An aspartate flanked by other acidic residues sits at the start of a helix on the STAS/SEC14 domain-containing protein of Marinicauda salina, beside a patch of valines. This site was the target for an 84-residue helical minibinder. Every structure and binding effect described here was computed and, however plausible, has not been measured.

Target sequence: MVDEADDSLDSGIRLEFDREGGFVVARVTGRRTVERGHAARTETVAFLERFDTRRVLLDLRAGDYPPDLDDSAESIIRVFRPLKGLTIALLVRPEQRDLGVVAKVVTTGNWNEMRLFEDVDSARAWLTDAP

Starting binder: GMTKEEKFKRVSELSQEKVMIYYIYDKNGYLSPEEYDELEEKAYEKLKLLQELAKMELTEKERKKVSNSIENAKFMIGLLPYLR

This is the structural model for those sequences.
């Protein structure tokens, strides 16, 4: 077994640019730790700058977040913390709805726009039509 | 006062109680002064309990969890003014 939890290259985030929609797709996987959050932030900021966009589909469905929802929401916000003017479609499983609500409230109050989705097509449509 | 176990339990309870207030904000787009004060009070009580826990005898795992939670609690408190 590779100990990827100690590897600076293993943030548990996978990034791609959706050329048709013009937004970044960020897929979170595995256990969400502080260390992985710092790495994910660095990677995400660089990726958004590379593709010159502030629109993100953030897919949390494969992420394993702490049971304390404040800790989990902070983990999400940490990735975007110094950035403003982001439009974030937050894609969650139904059992992640409380997490999604907390993250949305805190993110909206922190100069970014976030909307919660349980359906990928709805999330993508919203990002394509967002101002 | 409170034992270590009681403090951890109260921290968990505070997080759940705050979730209810976050739902109010999400529905209405704002909090009443009373709701905001309640959220703020719970946020500070949570931070105080975590800081007290950090001064107690903890396992390595507990110490890391408490240290991370203190950082997170401070961050969340800093965001409260944007919910007024």
């Amino acid at each position: 077994m590779v100990d990827e939890a100690d590897d600076s290259l293993d943030s548990g985030i996978r990034l791609e640019f959706d050329r048709e929609g013009g937004f970044v797709v960020a897929r979170v996987t595995g256990r969400r730790t502080v260390e992985r959050g710092h790495a994910a932030r660095t990677e995400t900021v660089a990726f958004l700058e590379r593709f010159d966009t502030r629109r993100v589909l953030l897919d949390l469905r494969a992420g394993d977040y702490p049971p304390d929802l404040d800790d989990s929401a902070e983990s999400i916000i940490r990735v975007f913390r110094p950035l403003k003017g982001l439009t974030i479609a937050l894609l969650v499983r139904p059992e992640q709805r409380d997490l999604g609500v907390v993250a949305k409230v805190v993110t909206t109050g922190n100069w970014n726009e976030m909307r919660l989705f349980e359906d990928v097509d709805s999330a993508r449509a919203w990002l394509t039509d967002a101002p | 006062g409170m034992t270590k176990e009681e403090k951890f339990k109260r921290v968990s309870e505070l997080s759940q109680e705050k979730v209810m207030i976050y739902y109010i904000y999400d529905k209405n787009g704002y909090l009443s002064p009373e709701e905001y004060d309640e959220l703020e009070e719970k946020a500070y009580e949570k931070l105080k309990l975590l800081q007290e826990l950090a001064k107690m005898e903890l396992t390595e795992k507990e110490r890391k969890k408490v240290s991370n939670s203190i950082e997170n609690a401070k961050f969340m408190i800093g965001l409260l003014p944007y919910l007024r």

Each variant was made from the parent, the best design up to that point. Residues belong to the binder unless assigned to the target.

The first variant was Y25V/M76Q. Y25, on helix 1, lay against target V105, and M76, on helix 3, against target D70 and V106. With these mutations in place, the target was predicted to be engaged about as well as by the parent, which was kept. Valine still reached V105, while glutamine gave up V106 and hydrogen-bonded to the D70 backbone, perhaps an even trade.

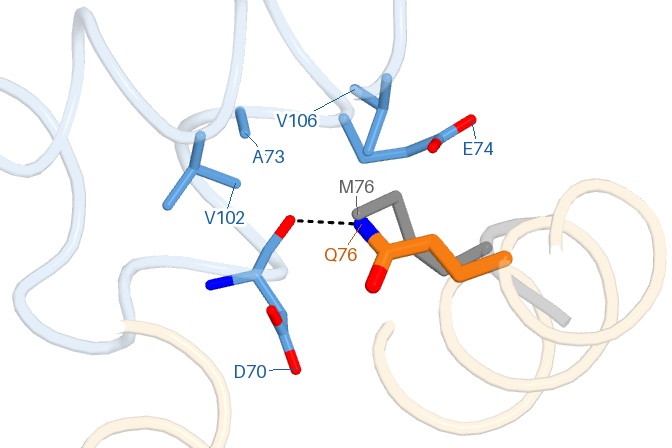
M76Q near target D70 and V106, with the old side chain gray, the new one orange and target residues blue. Only one of the repeated predictions is pictured each time, with dashes for its possible hydrogen bonds; a bond that most other predictions lack is treated as absent in the text.

In Y25R/D26H/K64R, the replaced Y25 had touched target V105, D26 had paired with target K104 beside the valines, and K64 with target E35. This binder was expected to hold far less tightly than the parent. It could not be placed reliably, so contacts cannot explain the loss, though adding positive charge and removing an acid near K104 may have contributed.

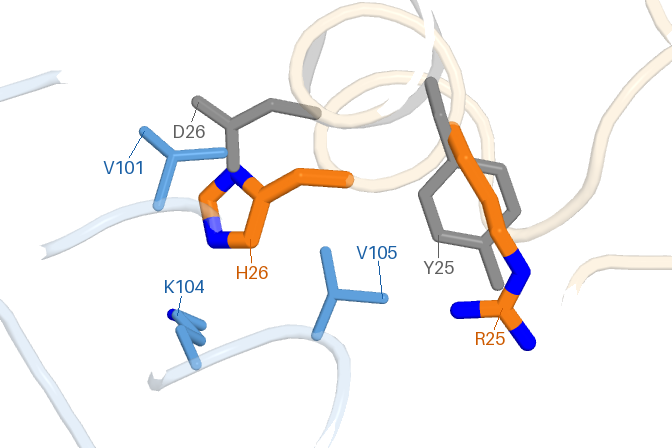
D26H and Y25R beside target V101, K104 and V105.

N68G/L83M changed helix 3, where N68 rested on target V34 and L83 on target V105. Compared with the parent, its predicted binding was judged about equivalent, and it was set aside. Glycine made no lasting contact, methionine kept V105, and L79 picked up target R81. The V34 contact appeared dispensable.

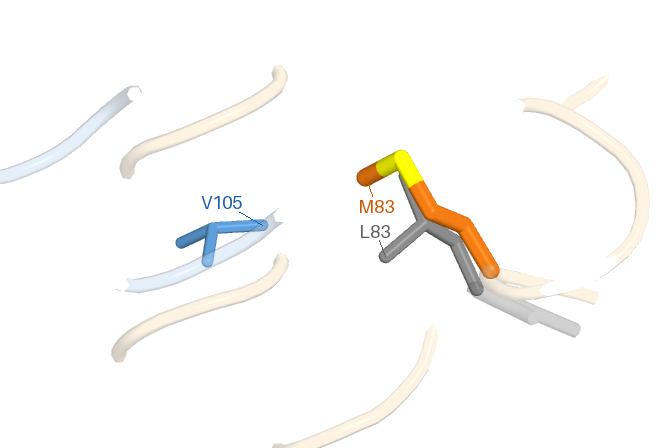
L83M beside target V105.

Y82W/L83F enlarged two helix 3 residues that touched target G109 and V105, respectively. The model estimated that binding hardly changed, so the parent stayed. Both new rings kept those partners while Y22 lost V105, suggesting that extra bulk here bought little.

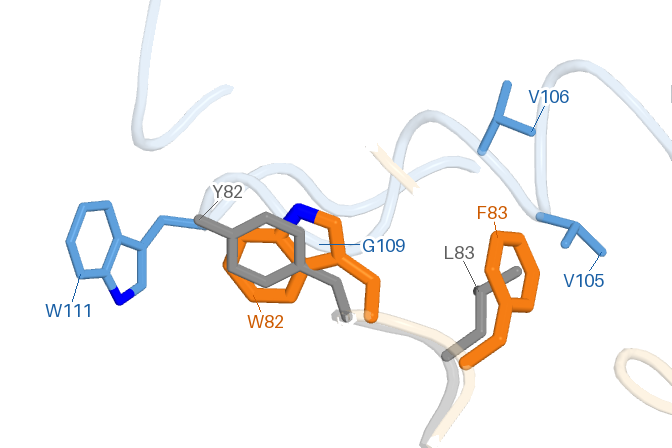
Y82W and L83F near target V105, G109 and W111.

Next came Y22F/S32N/S69D. Y22, on helix 1, had hydrogen-bonded to target D70 and covered target V102 and V105. Loop residue S32 had no stable partner, and S69, on helix 3, hydrogen-bonded to target D71. The variant was classified as reducing predicted affinity. Phenylalanine kept the valines and added target V106 but lacked the hydroxyl for D70, and N32 stayed free. The new aspartate sat close to target D71, making charge repulsion a likely contributor.

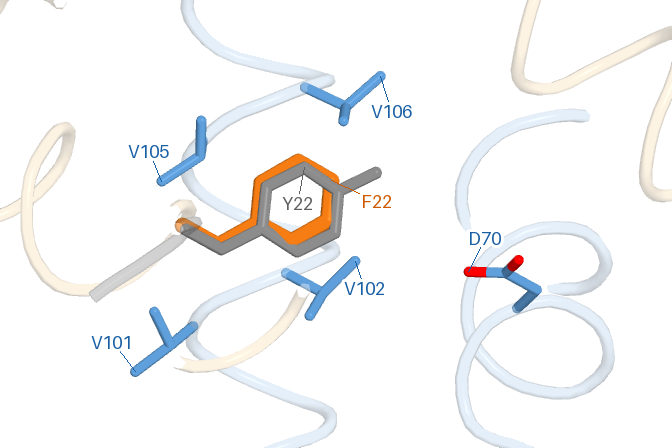
Y22F among target D70, V102, V105 and V106.

D26Y/K46S/S69H replaced D26, the partner of target K104; K46, which bridged from helix 2 to target D68 and D70; and S69, bonded to target D71. Against the parent, the computed outcome was a loss. The binder shifted, with Y26 on target L116, H69 on target E74 and S46 unengaged. Although K65 now paired with D71, the new contacts probably did not repay the lost salt bridges.

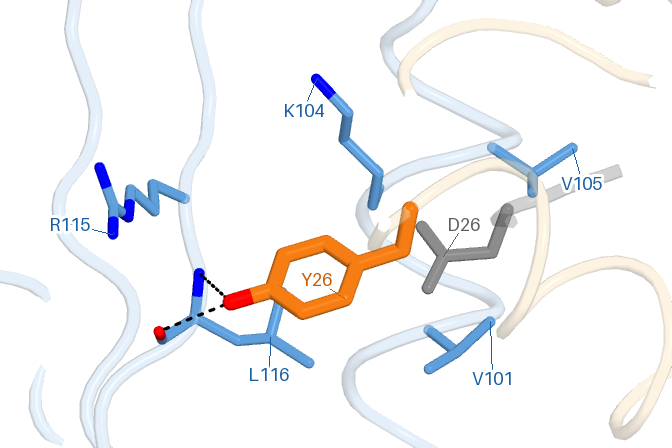
D26Y near target V101, K104 and L116.

Y22F/Y25D altered two helix 1 tyrosines that shared target V105, with Y22 also reaching target D70 and V102. With both mutations in place, predicted engagement was far worse than the parent's. No dependable arrangement emerged. One possible cause is that aspartate, which is costly to strip of water, makes a poor neighbour for valine.

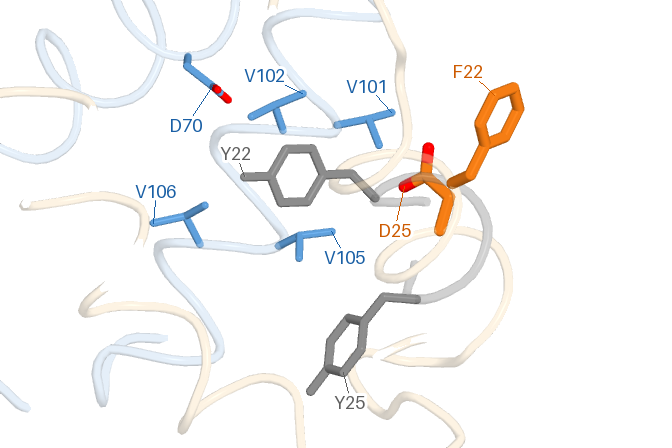
Y22F and Y25D overlaid on the parent's pose, near target D70, V102 and V105.

Y22N/N72L/F75N changed Y22 on the valine patch along with two helix 3 residues. N72 had hydrogen-bonded to target D71 and R78, and F75 had lain across target E74, I77 and R81. The resulting binder was modelled as engaging far less tightly than the parent. Its placement was uncertain, and the loss of either ring or of the hydrogen bonds could have been responsible.

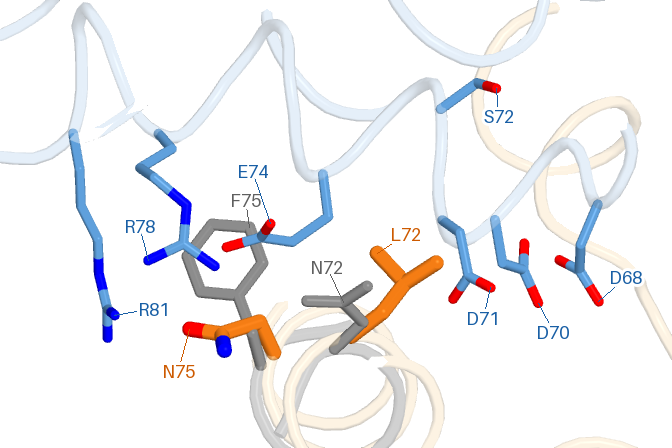
N72L and F75N overlaid on the parent's pose, near target D71, E74, R78 and R81.

K46R/K65R exchanged two lysines for arginines. K46 had paired with target D68 and D70, whereas K65, on helix 3, had no consistent contact. Weighed against the parent, the variant's predicted binding was judged better, and it became the new parent. R46 extended its salt bridges to target D71, while R65 remained free. Arginine's broad guanidinium group can span neighbouring carboxylates, a plausible explanation, though the mutations were not tested separately.

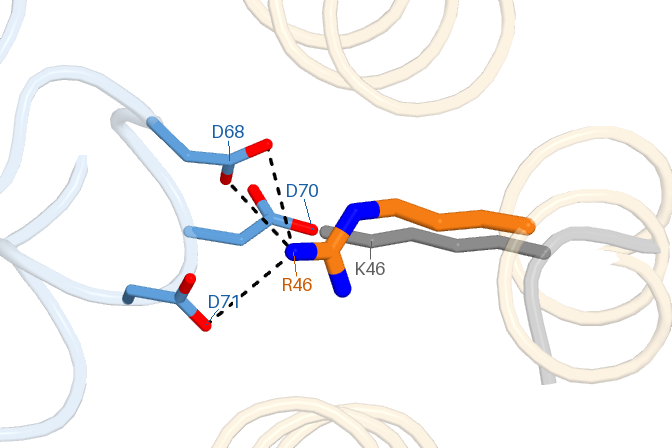
K46R beside target D68, D70 and D71.

In Q16F/L79Q, the original Q16 on helix 1 only grazed target L69 and D98, while L79 on helix 3 leaned on target R81 and V106. The model estimated that the pair diminished binding. F16 found no lasting partner, and Q79 kept V106 and hydrogen-bonded to R81. A new hydrogen bond may not offset the cost of setting a polar group against a nonpolar surface.

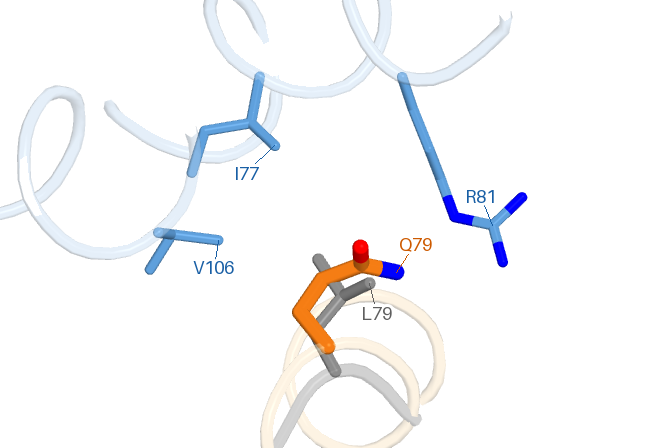
L79Q near target I77, R81 and V106.

Y25D/R46K changed the tyrosine on target V105 and the arginine spanning target D68, D70 and D71. The prediction classed it as strongly affinity-reducing, with no trustworthy placement. Because the starting design had docked with lysine at 46, suspicion fell on Y25D. Every variant with a charge at 25 had fared badly, although always alongside other mutations.

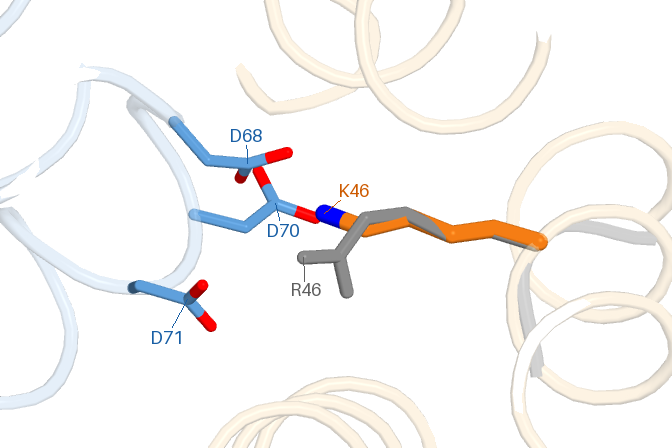
R46K overlaid on the parent's pose, beside target D68, D70 and D71.

Q16L/Y22L put leucines in place of Q16, at the fringe of target L69 and D98, and Y22, which now covered target V102, V105 and V106. Relative to the parent, the predicted result was a large loss. The complex was too uncertain to read contacts from, but leucine may cover the valines less well than a broad aromatic ring.

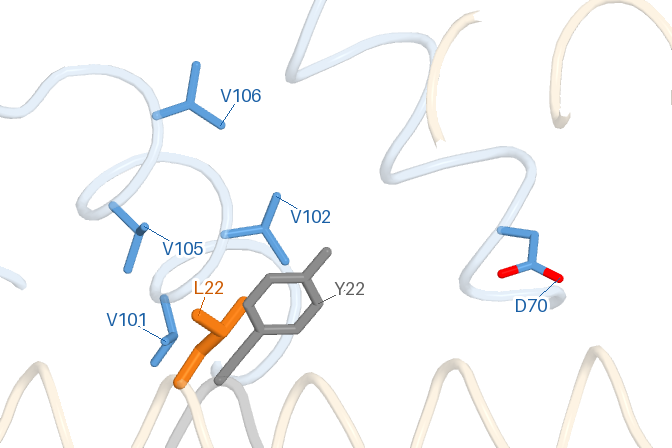
Y22L among target V102, V105 and V106.

D37E/S69R/L79M involved D37, uninvolved with the target on helix 2; S69, hydrogen-bonded to target D71; and L79, against target R81 and V106. With these mutations, the target was predicted to be engaged far better, and the variant became the parent. R69 formed salt bridges with target D68, D70 and D71, M79 met target T108, and E37 stayed free. The binder also shifted, bringing S15 to target D70 and Y23 to the backbone of target R97. A long cationic side chain suits this acidic cluster, though the gain belongs to the mutations together.

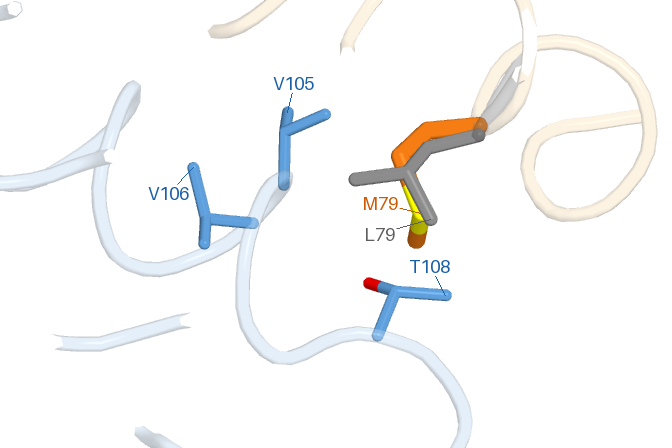
L79M near target V105, V106 and T108, with the earlier binder overlaid on the variant's pose.

R46K/R69S/M79L restored starting residues where R46 paired with target D70, R69 spanned the acidic cluster and M79 touched target T108. This binder was expected to engage far less tightly than the parent. The earlier contacts returned, with K46 on target D68 and D70, S69 on target D71, and L79 on target R81 and V106. The retained E37 and R65 were apparently not enough to sustain the gains.

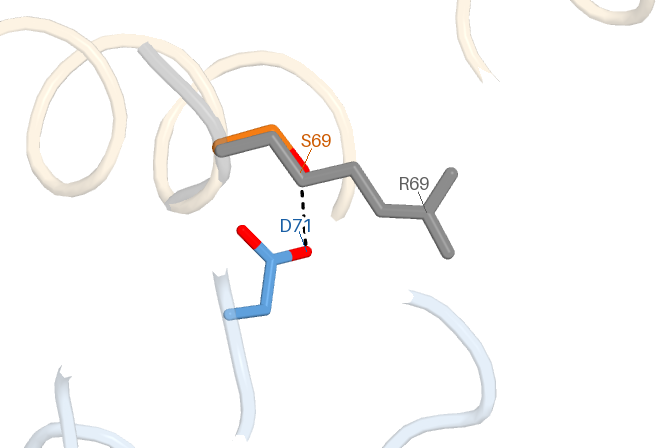
R69S beside target D71, with the parent overlaid on the variant's pose.

S15A/R69E/L83F replaced S15, hydrogen-bonded from helix 1 to target D70, along with R69 in the acidic cluster and L83 on target V105. Set against the parent, its computed binding was judged far worse. In a shifted pose, A15 only brushed target D68, F83 touched target V105 and V106, and E69 sat near target D68 and D71. As with S69D, like charges probably repelled.

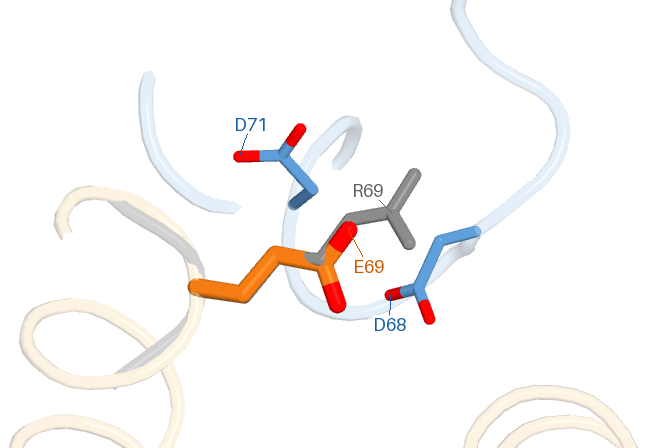
R69E beside target D68 and D71, with the parent overlaid on the variant's pose.

Y23L/R69T/Y82V followed. Y23, on helix 1, had hydrogen-bonded to target R97 and D98 and rested on target V101, R69 had bridged the aspartates, and Y82 had touched target T108. The model estimated sharply diminished binding. The binder moved, L23 kept only V101, T69 hydrogen-bonded to target D71, and V82 met target V106 and G109. Losing polar contacts at both 23 and 69 was the likely cost.

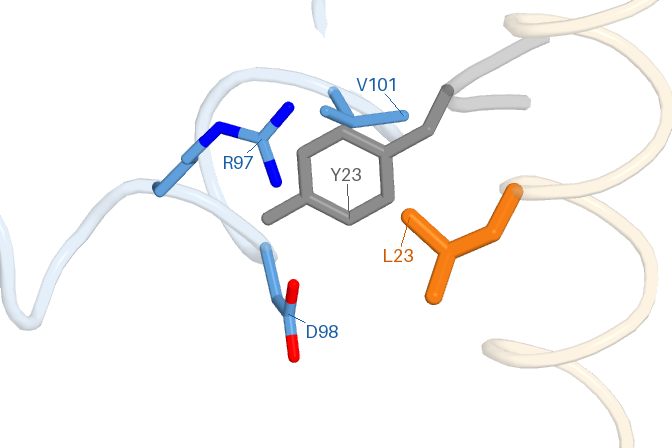
Y23L near target R97, D98 and V101.

F8A/Y23H combined a change at F8, which had no regular target contact from helix 1, with another at the tyrosine lying on target R97, D98 and V101. The predicted classification was roughly affinity-neutral, and the parent was retained. Histidine still touched R97 and V101 and hydrogen-bonded to D98, although the backbone bonds were gone. A smaller polar ring seemed able to do much of tyrosine's job.

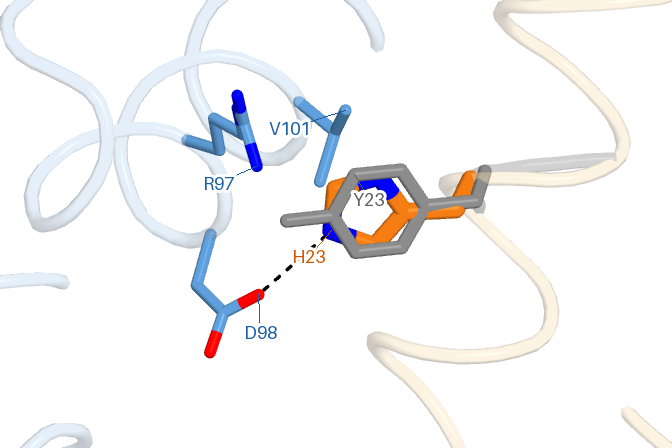
Y23H near target R97, D98 and V101.

The best design overall carried D37E/K46R/K65R/S69R/L79M and was predicted to bind far better than the start. In its confidently modelled interface, R65 also paired with target D71.

Final binder: GMTKEEKFKRVSELSQEKVMIYYIYDKNGYLSPEEYEELEEKAYERLKLLQELAKMELTEKERKRVSNRIENAKFMIGMLPYLR

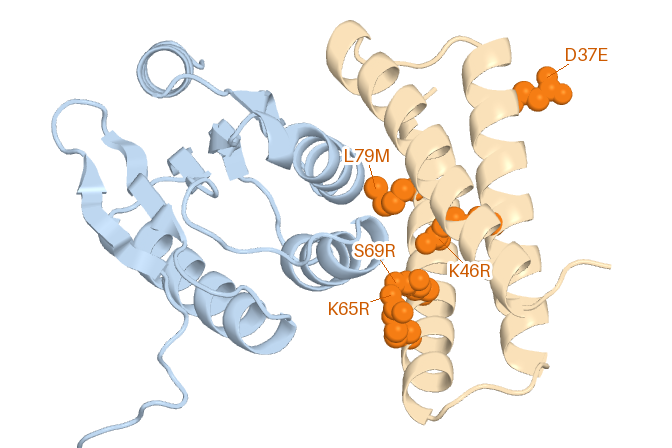
The final complex, with the target pale blue, the binder pale orange and side chains that differ from the start as orange spheres.

The predictions favor a binder that meets target D68, D70 and D71 with arginines, particularly at 69 and 46. On helix 1, they favor tyrosine at 22 over the target's valines, a hydrogen-bonding ring at 23 beside target D98, an uncharged residue at 25, and aspartate at 26 opposite target K104. On helix 3, nonpolar residues at 75, 76, 79 and 83 cover the surface around target I77, V105, V106 and T108, with some latitude at 76 and 83. The changes to avoid, all inferred from combined mutations, are acids at 69, charges at 25, nonaromatic residues at 22 or 23, and removal of the salt bridges at 26 and 46.